The binder covers a surface made mostly of loops on a thioredoxin family protein from an unclassified Limnobacter. This patch takes in the target's N-terminal stretch and neighbouring loops, and it mixes acidic and polar side chains with exposed hydrophobic ones.

Target sequence: MHYELPDWFKQTFLEIPADIQDAQTRGKKLLIFFHLDDCPYCAYLLQENFAQGANREKIESKFDVIAINVRGDLPVNWIDGTVYSEKQLARKLGVFATPAVLVMGPKPEVSKKIMGYKKPAVFMELLGF

Starting binder, a nanobody of 121 residues: EVQLVESGGGLVQPGGSLRLSCAASGSISGINLMAWYRQAPGKGRELVAGILGADRLLYADSVKGRFTISRDNAKNTLYLQMNSLRPEDTAVYYCAFQPRDRRTGRSTRYWGQGTLVTVSS

All structures and effects on binding described here are computed rather than measured. Numbering runs sequentially along each chain and follows no antibody scheme, and residues belong to the binder unless assigned to the target. Each trial is made on, and compared with, the best design so far, called the template.

In the starting model, Leu33 and Ala35 of CDR1, framework Leu47 and Leu52 of CDR2 gather around target Phe13. CDR3 supplies salt bridges from Arg100, Arg102 and Arg106 to the target's acidic residues, while Gln98 and Arg109 rest against target Leu74 and Pro75, respectively.

In trial 1, R102Y and R109V together are predicted to make the nanobody bind the target worse. Arg102 pairs with target Glu4 and Asp7 and shares a backbone hydrogen bond with target Leu5, whereas tyrosine merely lies against target Glu4 and Leu5. Val109 meets target Leu74 instead of Pro75, and the whole pose shifts. Lost charge pairing is a plausible cause, but the edits are not separated.

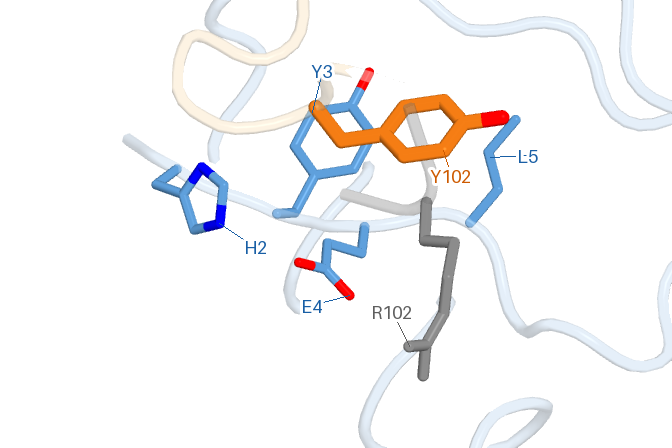
R102Y beside target His2, Tyr3, Glu4 and Leu5, with the old binder laid onto the new pose; in all close-ups the old side chain is gray, the new one orange and target residues blue. Throughout, dashed lines are the polar contacts of just the one model drawn; only those that persist from model to model count as bonds in the text.

Trial 2, R56W, counts as a heavy loss for predicted binding. Arg56 in CDR2 only grazes target Lys10, so its contacts do not explain so large an effect. The bulky indole may be hard to accommodate, but the variant cannot be placed reliably on the target, which leaves that explanation uncertain.

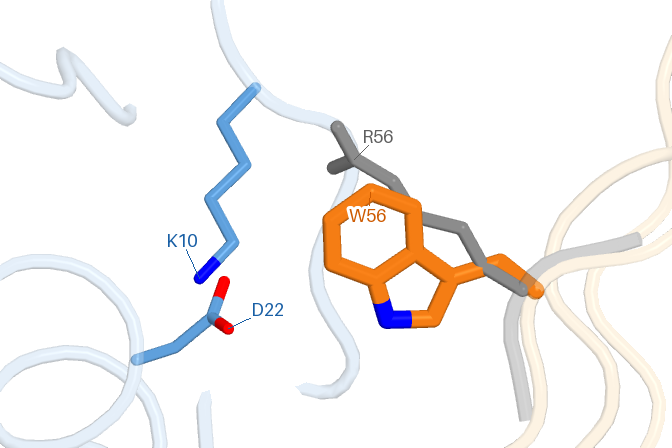
R56W near target Lys10 and Asp22, with the variant laid onto the earlier design's pose.

In trial 3, L33M with G105N is modelled as an affinity-enhancing change. Leu33 contacts only target Phe13, while the longer, flexible methionine also reaches target Gln11 and Thr12. In CDR3, Gly105 scarcely meets target Asn69. Asparagine hydrogen-bonds to the backbone of target Tyr3, sits against target Tyr3 and His35, and bonds through its own backbone to target Asn69. Arg106 also settles against target Asp37. Either edit could account for the gain, and both enter the template.

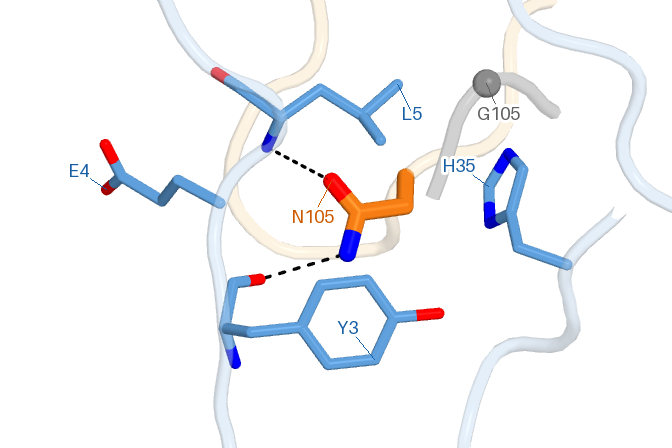
G105N with target Tyr3, Glu4, Leu5 and His35.

In trial 4, L52F and R103W are expected to weaken binding. Phe52 keeps the leucine's contact with target Phe13 and adds target Gln11, and Trp103 makes a backbone hydrogen bond to target His2, which Arg103 only brushes. Elsewhere, however, Tyr37 loses its hydrogen bond to target Glu15, and Arg106 no longer nestles against target Asp37 and Arg71. The aromatic rings may gain local contact at the expense of the wider fit. Neither edit is kept.

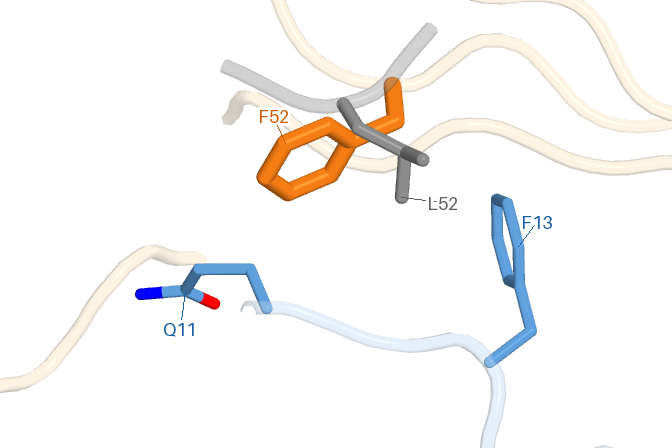
L52F with target Gln11 and Phe13.

Trial 5, L58Q, is a winner for predicted binding. Leu58 in CDR2 has no stable contact with the target, and glutamine only skims target Phe13, Glu15 and Ala18, while Leu52 gains a contact with target Thr12. A polar amide may suit this rim beside an acidic residue better than leucine does, although such light contacts explain little. L58Q joins the template.

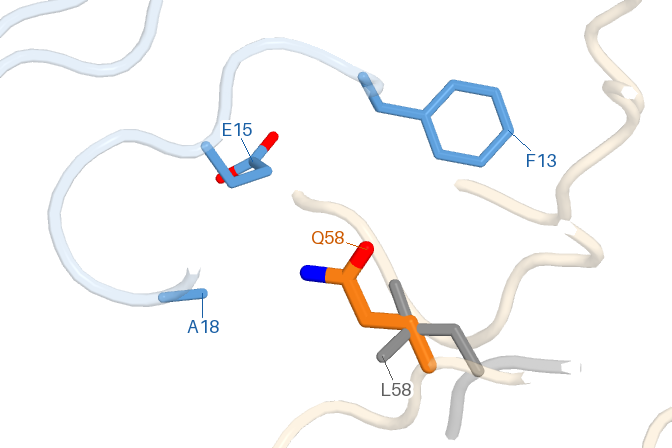
L58Q with target Phe13, Glu15 and Ala18.

In trial 6, S107A is computed to be an affinity-neutral change. Serine and alanine at this CDR3 position both lie against target Leu74, suggesting that the hydroxyl adds little to a hydrophobic contact. The template keeps Ser107.

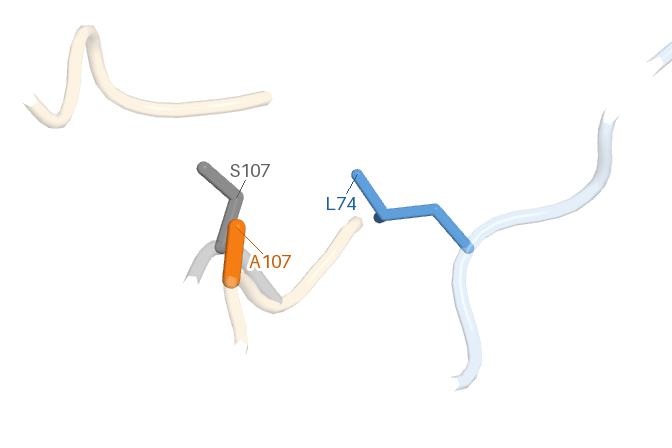
S107A with target Leu74.

In trial 7, R56N leaves predicted binding about the same. In the current template, Arg56 forms a salt bridge with target Asp22, hydrogen-bonds to the backbone of target Gln11 and lies along target Lys10, close to its positive charge. Asparagine holds none of these contacts, while Asn105 picks up one with target His35. Attraction and repulsion may roughly cancel for the arginine. It stays in the template, but this result suggests that trial 2 reflects the arrival of tryptophan more than the removal of arginine.

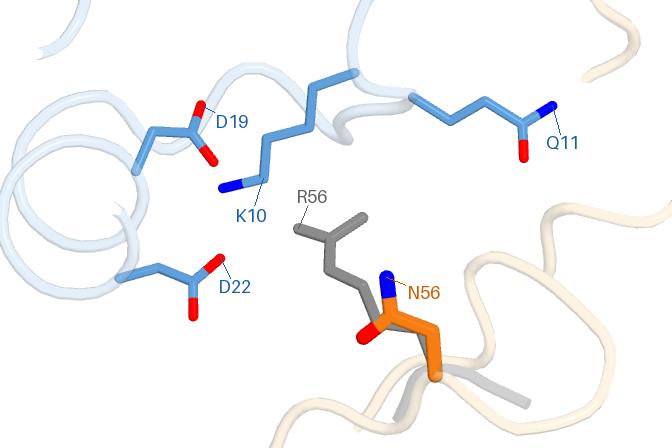
R56N with target Lys10, Gln11, Asp19 and Asp22.

Trial 8, N105D, is a loss for modelled binding. Asn105 hydrogen-bonds to the backbone of target Tyr3 and Leu5 and, through its own backbone, to target Asn69. Aspartate has only glancing contact with target Asp37 and Asn69. Thr104 takes up a bond to target Tyr3, but Leu52 and Arg56 lose contacts. Aspartate has nearly the same shape as asparagine, so chemistry is the likely cause: its carboxylate cannot donate hydrogen bonds to backbone carbonyls, and it brings negative charge to an acidic patch.

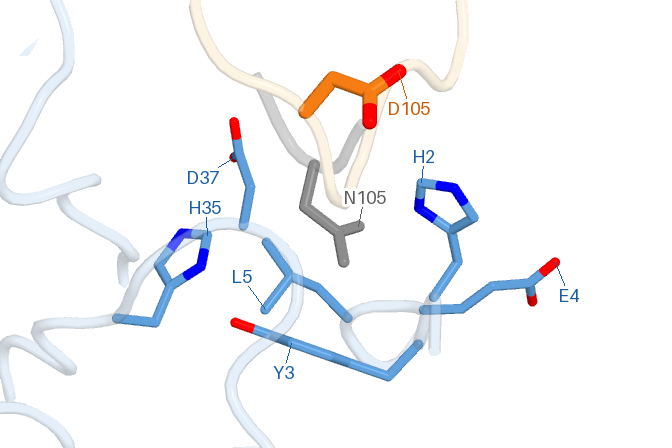
N105D with target His2, Tyr3, Glu4, Leu5, His35 and Asp37.

In trial 9, A35Y with N105H is predicted to be a strongly affinity-reducing change. Tyr35 contacts target Phe13, as alanine does. His105 still touches target Tyr3 and keeps the backbone bond to target Asn69, but lacks the asparagine's bonds to the backbone of target Tyr3 and Leu5. Leu52 also parts from target Thr12, and Arg103 loses its bond to target His2. Crowding around target Phe13 and the missing hydrogen bonds could both contribute, and the template is unchanged.

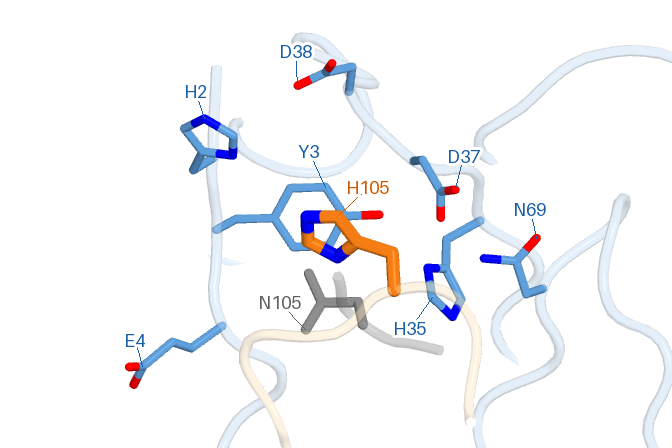
N105H with target His2, Tyr3, Glu4, His35, Asp37, Asp38 and Asn69.

In trial 10, R109W is predicted to make the nanobody bind less well. Arg109 hydrogen-bonds to the backbone of target Phe13 and leans on target Pro75. Tryptophan lies against target Phe13 and Leu74 without that bond. Tyr37 gains contact with target Pro75, but Arg102 loses its salt bridge to target Glu4, and Arg56 its hold on target Lys10 and Gln11. Hydrophobic surface appears to be a poor substitute for the arginine's long polar reach.

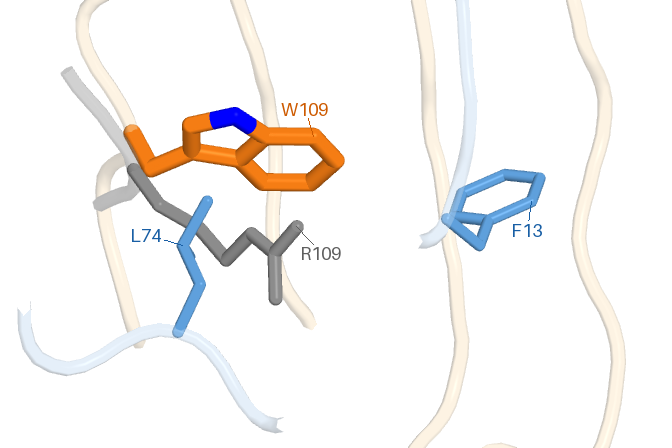
R109W with target Phe13 and Leu74, the old binder laid onto the new pose.

Trial 11, G53R with R103L, comes out behind the template in computed binding. Gly53 in CDR2 hardly reaches target Gln11, whereas Arg53 lies against it, bonds to it through its own main chain and also hydrogen-bonds to the backbone of target Asp7. Leu103 gives up the backbone bond from Arg103 to target His2, and Leu52 and Arg56 draw away from target Thr12 and Lys10, respectively. These losses may outweigh the new bonds, though neither edit can be blamed alone.

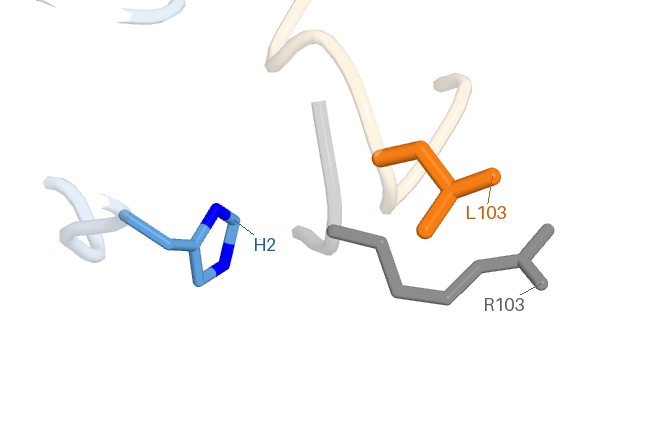
R103L with target His2.

In trial 12, R102D with S107A is an affinity-reducing change in the model. Asp102 forfeits the salt bridges to target Glu4 and Asp7 and only brushes target Glu4, Leu5 and Gln11. Ala107 retains a faint contact with target Leu74, and other contacts rearrange, with losses at Leu52 and Arg56. Because S107A alone is neutral, the charge reversal beside acidic target residues is the likelier cause in this pairing.

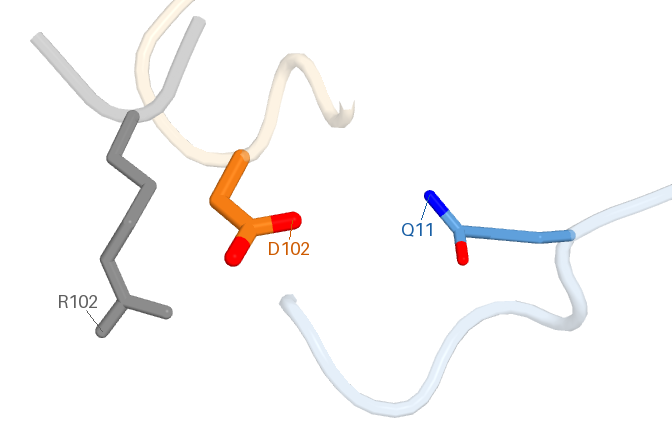
R102D with target Gln11, the old binder laid onto the new pose.

In trial 13, A35Y and T104I are expected to make binding far worse. Tyr35 again meets target Phe13, while isoleucine loses the threonine's marginal contact with target Asp37. Gln58 gains contact with target Phe13 and Glu15, but Leu52, Arg56 and Gln98 separate from target Thr12, Lys10 and Leu74, respectively. Both variants carrying A35Y fare very poorly, which suggests too little room for a ring there, although the edit is never tested alone.

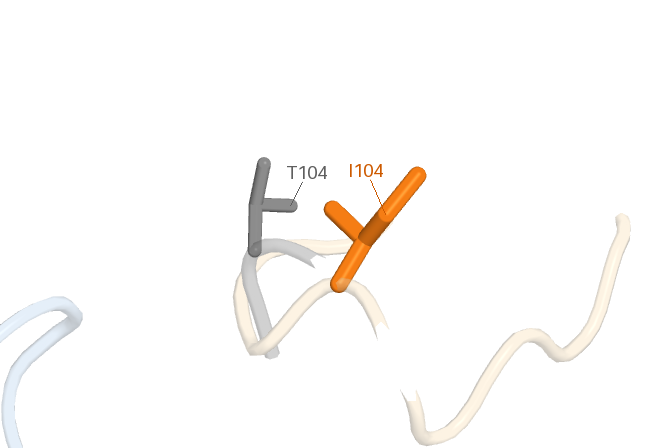
T104I, with no target residue close enough to be drawn.

Trial 14, M33P with R102D, is about neutral for predicted binding. Proline keeps the methionine's contacts with target Gln11 and Phe13 but not Thr12. Asp102 loses its salt bridges and sits near the like charge of target Glu4. Meanwhile Arg56 finds a salt bridge with target Asp64, near target Arg26, and Arg100 meets target Leu5. The contacts do not clearly explain the contrast with trial 12, but the cost of losing Arg102 seems to depend on context. Neither edit is carried forward.

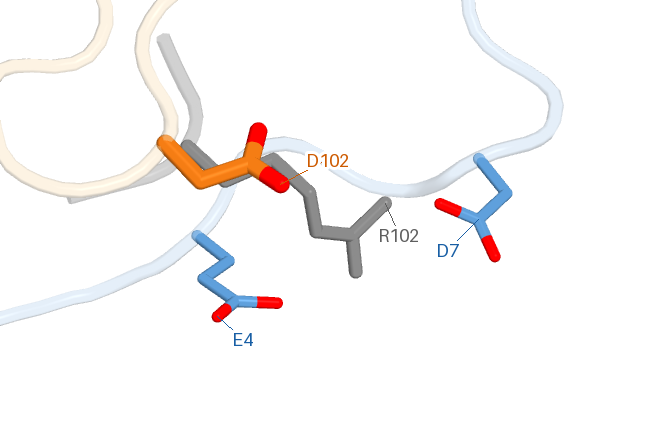
R102D with target Glu4 and Asp7.

In trial 15, M34N with P99G is computed to be an affinity-enhancing change. Residue 34 in CDR1 only grazes target Phe13 before and after, and residue 99 in CDR3 has no lasting target contact in either form. Elsewhere, Asn105 lies less closely against target Tyr3, so the contacts do not account for the gain. Exchanging rigid proline for flexible glycine, or altering the base of CDR1, may help the loops settle. Both edits are kept.

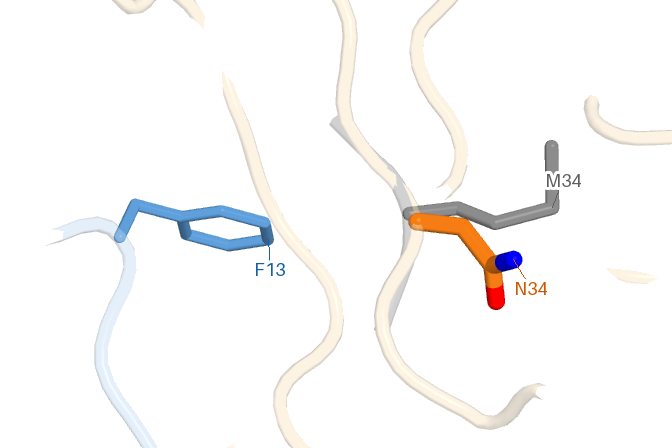
M34N with target Phe13.

The best design overall comes from trial 15 and carries L33M, M34N, L58Q, P99G and G105N. It is predicted to bind far better than the starting nanobody, and its interface is modelled with confidence.

Final sequence: EVQLVESGGGLVQPGGSLRLSCAASGSISGINMNAWYRQAPGKGRELVAGILGADRLQYADSVKGRFTISRDNAKNTLYLQMNSLRPEDTAVYYCAFQGRDRRTNRSTRYWGQGTLVTVSS

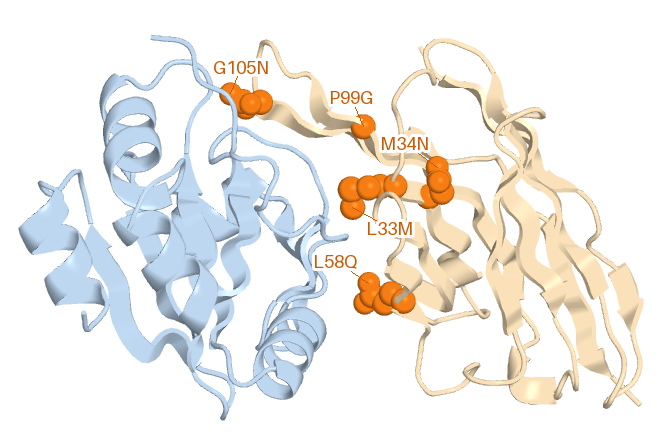
The whole final complex, with the target pale blue, the binder pale orange and side chains that differ from the start shown as orange spheres.

Against this target, the predictions favor a snug aliphatic cradle for target Phe13, built from Met33, a small Ala35, Leu47 and Leu52, with Gln98 alongside. They also favor polar side chains that bond to exposed target backbone, notably a neutral amide at 105 for target Tyr3 and arginine at 109 for target Phe13. Arg102 and Arg106 complement target Glu4 and Asp37, though Arg102 is dispensable in one combination. Away from the core, glutamine at 58 and the pairing of Asn34 with Gly99 are preferred, while position 107 accepts serine or alanine and position 56 arginine or asparagine. The predictions argue against aspartate at 105, tryptophan at 56 or 109 and, on the evidence of paired edits, tyrosine at 35. Every variant that introduces an aromatic ring is predicted to bind worse, so extra bulk is best avoided even where it adds a local contact.